The target, a STAS/SEC14 domain-containing protein from a Bacillota bacterium (possibly just one domain of it): MEIKTLTHKGKELLYLDFSYGDMLDKKQEVLNLIEEAKSYIAKQAPNSLLTLTNVTGLRFSMELVNTIKDFSLHNQPYVKAAAIVGIAGIQKVAYDAVIKLTKRNIPLFPSVEEAMDWLVEQ

The starting nanobody, numbered sequentially along its chain: QVQLQESGGGLVQAGGSLRLSCKASGITFSSFIMTWYRQAPGKERELVALITSGGRSDTVDSVKGRFTISRDNVQNTVYLEMNNLKPEDTAVYYCNALHLRSDTDYWGQGTQVTVSS

Here is the predicted structure of the unmutated complex.
């Protein structure tokens, strides 16, 4: 799990990699990365970020749903476009509830490459 | 005071069925997302099923087609119907109630399900 910048087709993306994280047994590691990401994002210019969030293999808990809601609302002023990869199965139901509540437009993509291709056109 | 009380667990033969209930008090039940988790001995707790306040539901792949989650907002109760039970379904089953807007969740005490071969 890490936060890093990537360059794709000449544009900078903020890559938020939560893949194979564990909100059930190692939740503090996930929460620490979220706080690191919030701190970094809050230092950026308004409406400047293209963000890609990867949750592939993330062991899901309902506490994460609240945390993602708060994270999404915190980031909104700084993010021009956001995309998510790795939502599968039952996680889709929770994702839809968060999107409905926050009114954010954060599309799901089947792969990192497809998400990056979409983000650079925003 | 908020309470979630699971019931309906027990010993059952493989291929059998059980219906778990989780009755809530002290919350505005209809505005909560309700979830079932399970934990087998020596294993990590895992998500099983989820139902939103609006009634949209799903189960994890390992129980898809065998387990069904539902809710009754009049009786403040969430259910887990478990069919075609297998020994690997043996676990303590917990319900969880989550209120997204207030960032608040609650847990039940759990109910044991034991599936014998």
């Amino acid at each position: 799990m890490e936060i890093k910048t990537l360059t794709h087709k000449g544009k900078e993306l903020l890559y938020l990699d939560f893949s194979y994280g564990d909100m059930l047994d190692k939740k503090q590691e996930v929460l620490n990365l979220i706080e690191e990401a919030k701190s970094y994002i809050a230092k950026q210019a308004p409406n400047s970020l293209l963000t890609l969030t990867n949750v592939t293999g993330l062991r899901f808990s309902m506490e994460l749903v609240n945390t993602i809601k708060d994270f999404s609302l915190h980031n909104q002023p700084y993010v021009k476009a956001a995309a998510i990869v790795g939502i599968a199965g039952i996680q889709k139901v929770a994702y839809d509830a968060v999107i409905k509540l926050t009114k954010r437009n954060i599309p799901l993509f089947p792969s990192v490459e497809e998400a990056m291709d979409w983000l650079v056109e925003q | 005071q908020v309470q979630l009380q699971e019931s309906g667990g027990g010993l059952v033969q493989a291929g059998g069925s059980l219906r778990l209930s989780c009755k809530a008090s002290g919350i505005t039940f209809s505005s909560f997302i309700m979830t079932w988790y399970r934990q087998a001995p020596g294993k990590e707790r895992e998500l099983v099923a989820l139902i939103t306040s609006g009634g949209r539901s799903d189960t994890v792949d390992s129980v898809k087609g065998r387990f069904t989650i539902s809710r009754d907002n009049v009786q403040n109760t969430v259910y887990l119907e478990m069919n075609n039970l297998k020994p690997e379904d043996t676990a303590v089953y917990y319900c969880n109630a989550l209120h997204l807007r207030s960032d608040t969740d609650y847990w039940g005490q759990g109910t044991q399900v034991t599936v014998s071969s």

The site was largely helical. The target's M62, V65, N66 and K69 lay along one stretch, and I90, V93, D96, A97, K100 and L101 along another, with loop residues R59 and F60 alongside. The nanobody met this surface with its CDR loops and with framework residues such as Y37 and L47. All structures were computed, and so was every verdict on whether binding rose, fell or held; nothing was measured. Each mutant was built from the best design so far, the incumbent, and compared with it.

The first mutant was D58Y/L98T/L100P. In CDR2, D58 had rested against the target's I90 and V93. In CDR3, L98 had touched M62, V65 and N66, while L100 had reached A97 and L101 and hydrogen-bonded to K69 through its backbone. Predicted binding was reduced, and no reliable pose emerged. Proline constrains the backbone and may have disturbed CDR3, but no mutation could be singled out.

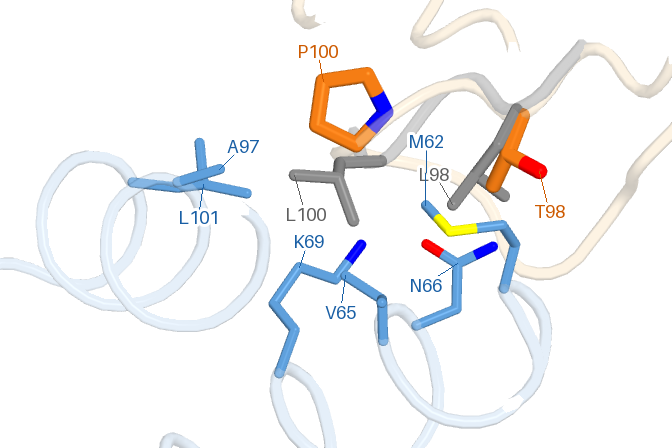
L100P and L98T overlaid on the incumbent's pose near target M62, N66 and K69, with old side chains gray, new ones orange and target residues blue. These views use one predicted model apiece and draw its polar contacts as dashes; only those that persist from model to model count as bonds in the text.

R56K altered a CDR2 arginine that formed a salt bridge with the target's D96. Predicted affinity was lower, and the mutant could not be placed with confidence. Lysine keeps the charge, so arginine's reach and broad, hydrogen-bonding guanidinium group probably mattered too.

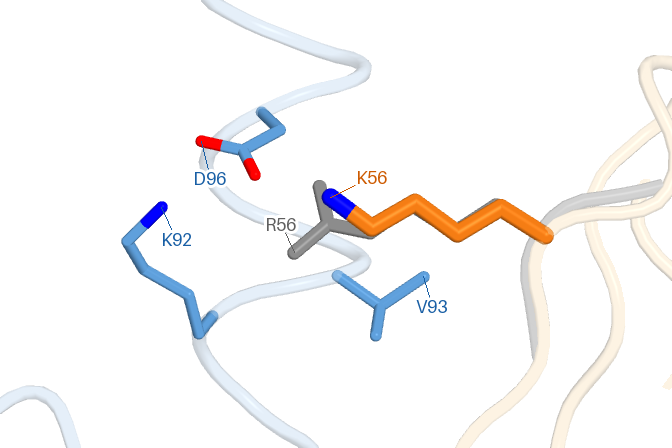
R56K overlaid on the incumbent's pose, beside target K92, V93 and D96.

L50Y/D58N/D103T changed CDR2's L50, nestled among the target's M62, I90 and V93, along with D58 beside I90 and CDR3's D103, hydrogen-bonded to N66. This reduced predicted binding and left the pose uncertain. Tyrosine may have crowded the leucine's space, though it was not tested alone.

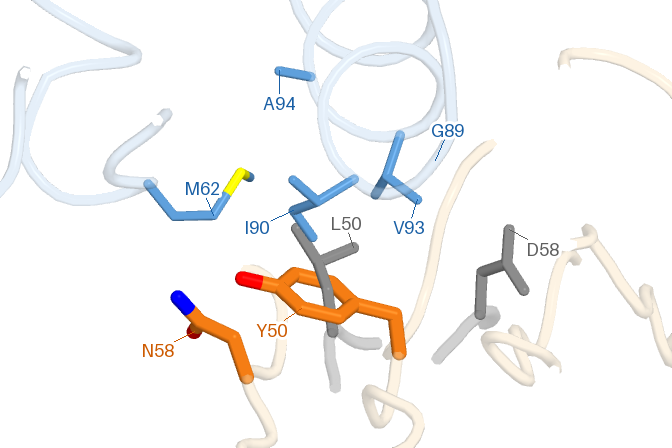
L50Y and D58N with target M62, I90 and V93.

In I33N/D58N/N96I, CDR1's I33 had leaned on the target's M62, D58 had met I90 and V93, and the nanobody's N96 had only grazed M62. Predicted affinity came out lower, again without a dependable pose. Putting a polar group beside methionine was one possible cost.

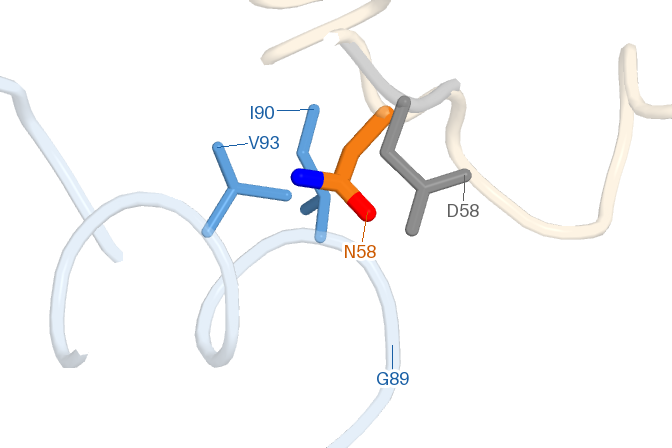
D58N overlaid on the incumbent's pose, near target G89, I90 and V93.

S31R/G54E/D103S replaced two residues without steady target contacts, in CDR1 and CDR2, plus the aspartate bonded to the target's N66. Predicted binding was improved, and this mutant became the incumbent. E54 formed a salt bridge with the target's K100, and S103 hydrogen-bonded to K69 while staying against N66. R31 found no lasting partner. The new polar pairings were plausible causes, but their contributions could not be separated.

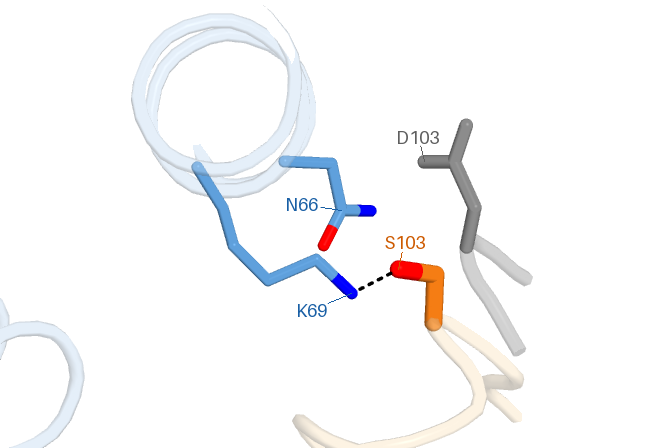
D103S beside target N66 and K69.

L98M exchanged the CDR3 leucine lying against the target's M62. The result was lower predicted affinity. Methionine touched both M62 and N66, but the nanobody's L100 lost its backbone bond to K69, and R56 its close packing with D96. Those losses may have outweighed the local gain in this setting.

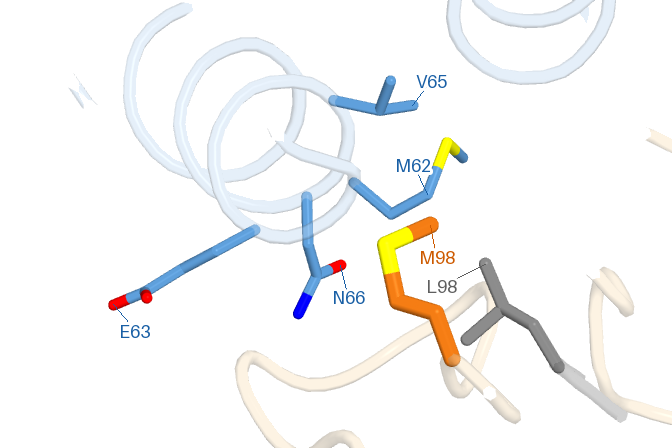
L98M with target M62, E63, V65 and N66.

D105E lengthened a CDR3 residue that had no consistent contact with the target. Predicted binding was improved, and the mutation was carried forward. E105 merely brushed the target's M62, while the nanobody's L98 gained contact with N66. A subtle adjustment of the loop was possible, but the contacts offered little explanation.

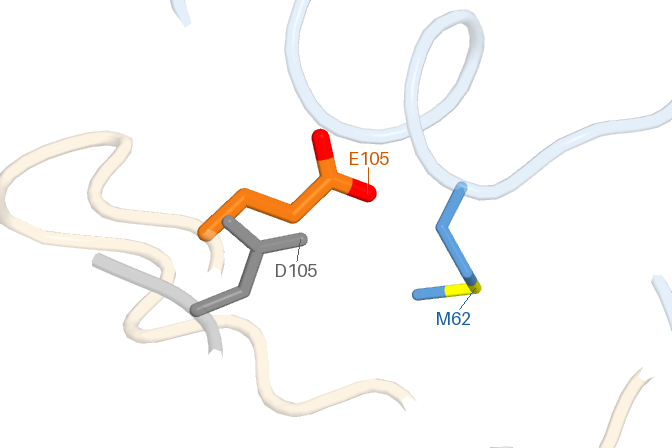
D105E near target M62.

S103A removed a hydroxyl from the serine that by then hydrogen-bonded to both N66 and K69 of the target. Predicted affinity was lower. Alanine still touched N66 but made neither bond, suggesting that this position needed polarity as well as a fitting size.

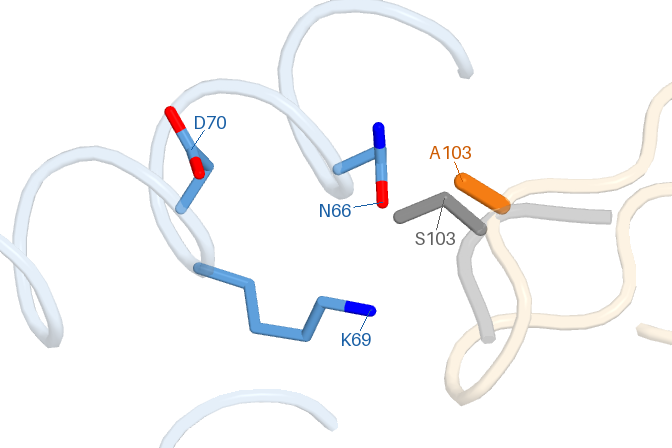
S103A with target N66, K69 and D70.

D58V put a hydrophobic residue in place of the aspartate lying against the target's I90. Predicted binding was sharply reduced, with no trustworthy pose. Having a greasy neighbor was apparently not enough to make valine suitable. Aspartate had earlier been modelled bonding to the backbone of I90, which a valine side chain cannot do.

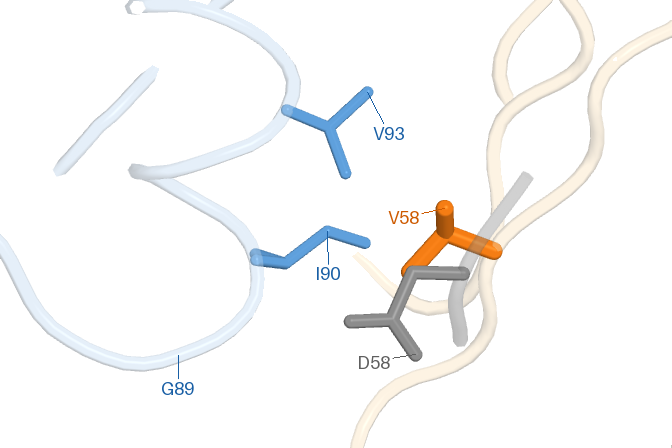
D58V beside target G89, I90 and V93.

L50W enlarged the leucine seated among the target's M62, I90 and V93. Predicted affinity was far lower, and the complex had no convincing arrangement. The indole ring was probably too bulky, as tyrosine may have been earlier.

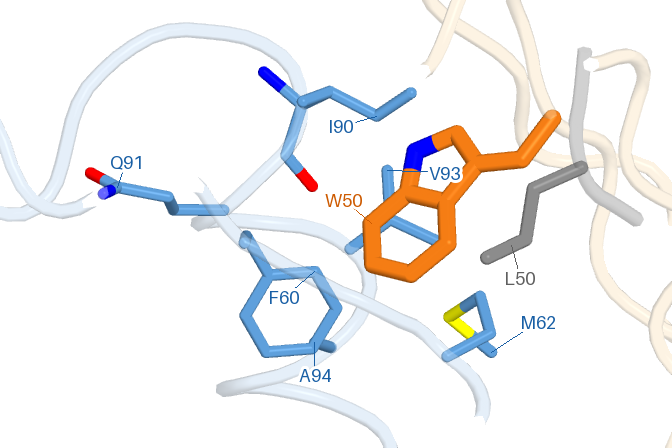
L50W among target F60, M62, I90 and V93.

R56F/L98M/L100V changed the arginine paired with the target's D96, the leucine against M62 and N66, and the leucine touching K69, A97, V98 and L101. A large reduction in predicted binding followed, and the pose was unresolved. Phenylalanine cannot form a salt bridge and valine has less reach, so either could have contributed.

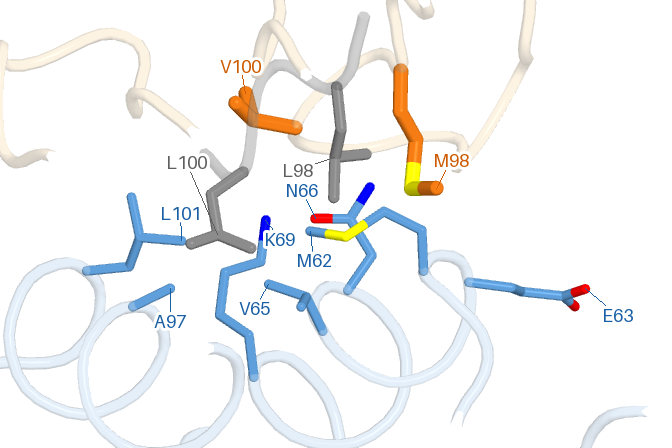
L100V and L98M with target M62, N66, K69, A97 and L101.

With D58E/L98G/S102G, the outgoing residues were D58 against the target's I90, L98 against M62 and N66, and CDR3's S102, which skimmed K69. Predicted affinity was much lower. E58 reached I90 and V93, and the G102 backbone bonded to N66. However, G98 scarcely met M62, and the nanobody's Y37 and L50 lost hold of it too. Uncovering that methionine was a likely cost, and the glycines may also have loosened the loop.

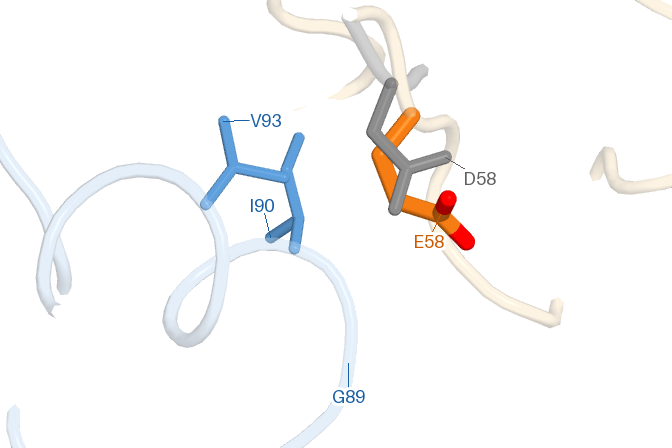
D58E near target G89, I90 and V93.

S57Y/L98Y/L100M combined a CDR2 position at the fringe of the target's V93 with the CDR3 leucines, L98 on M62 and N66 and L100 between K69 and the A97 patch. Predicted binding was reduced. Y57 remained peripheral, Y98 touched M62 and E63, and M100 kept to A97, V98 and L101. Positions 100, 101 and 103 of the nanobody all lost hydrogen bonds to K69, suggesting that the larger residues had displaced CDR3.

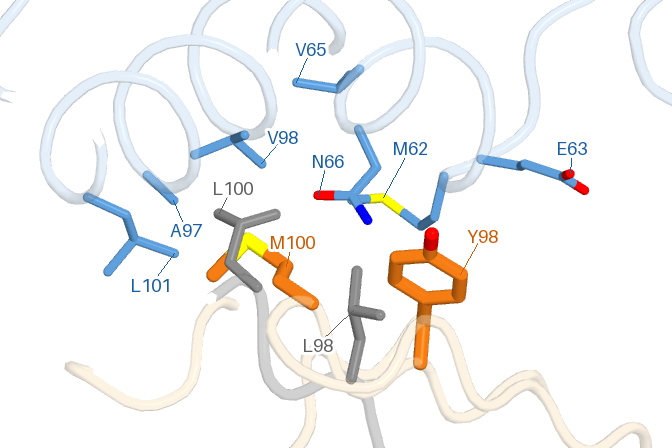
L100M and L98Y with target M62, E63, A97, V98 and L101.

R56I replaced the arginine that lay along the target's V93 and paired with D96. Predicted affinity was lower. Isoleucine preserved the V93 contact but not the salt bridge, so hydrophobic contact alone seemed insufficient.

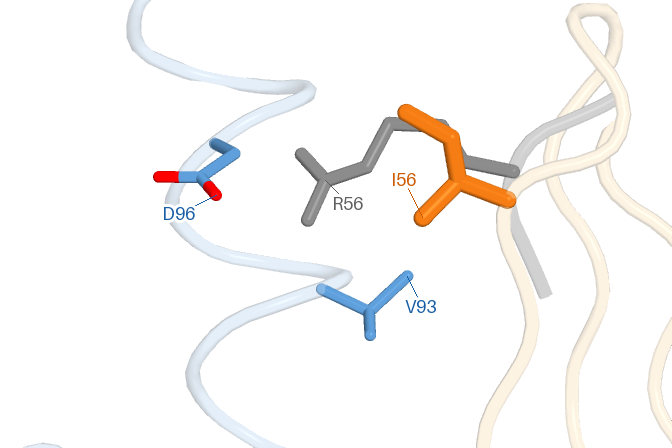
R56I beside target V93 and D96.

L98M was then tried on the incumbent carrying E105, where the leucine touched the target's M62 and N66. Predicted binding was greatly improved, making this the new incumbent. M98 kept both partners, and L100 added contacts with V65 and N66 while retaining its bond to K69, though some framework and CDR2 packing was lost. Only D105E distinguished this from the earlier L98M mutant. Flexible methionine may have suited a slightly altered loop, but the contacts did not fully explain the reversal.

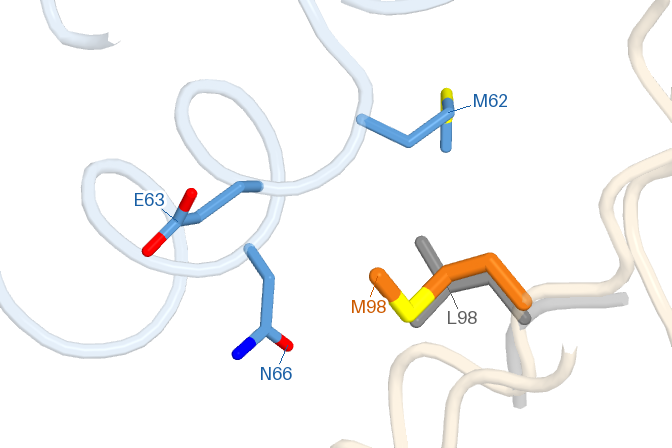
L98M with target M62, E63 and N66.

M98R introduced a charge where the methionine met the target's M62 and N66. Predicted affinity was far lower, and no credible pose was found. Arginine was probably too long and polar to sit against M62.

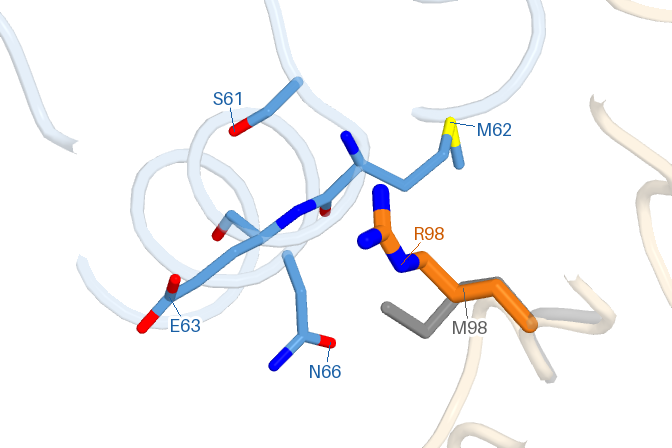
M98R overlaid on the incumbent's pose, near target S61, M62, E63 and N66.

The best design was S31R/G54E/L98M/D103S/D105E, with a confidently modelled interface and much higher predicted affinity than the start: QVQLQESGGGLVQAGGSLRLSCKASGITFSRFIMTWYRQAPGKERELVALITSEGRSDTVDSVKGRFTISRDNVQNTVYLEMNNLKPEDTAVYYCNAMHLRSSTEYWGQGTQVTVSS

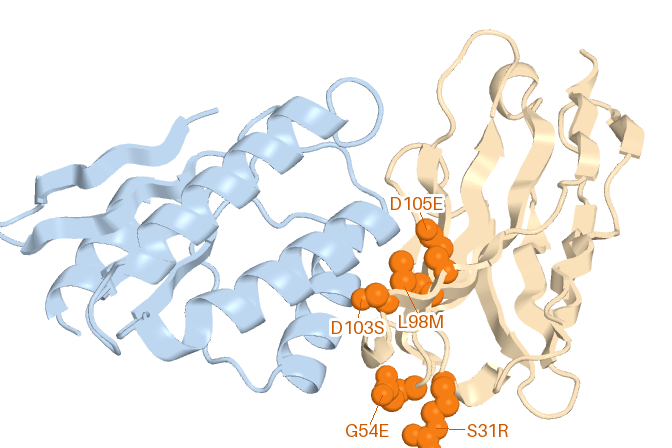
The final complex, with the target pale blue, the nanobody pale orange and side chains that differ from the start as orange spheres.

Overall, the predictions favored moderately sized hydrophobic side chains over the target's nonpolar surface: the nanobody's L50 against F60, I90 and V93, L100 near V65, and M98 against M62, the last preferred to leucine only alongside E105. Around these they favored well-matched polar partners: R56 for the target's D96, a small hydroxyl at 103 for N66 and K69, and a CDR3 backbone placed to bond with K69. Aspartate was best kept at 58, and E54 paired with K100, although its benefit was never isolated. They disfavored aromatic bulk at 50, valine at 58, lysine or isoleucine at 56, alanine at 103 and arginine at 98.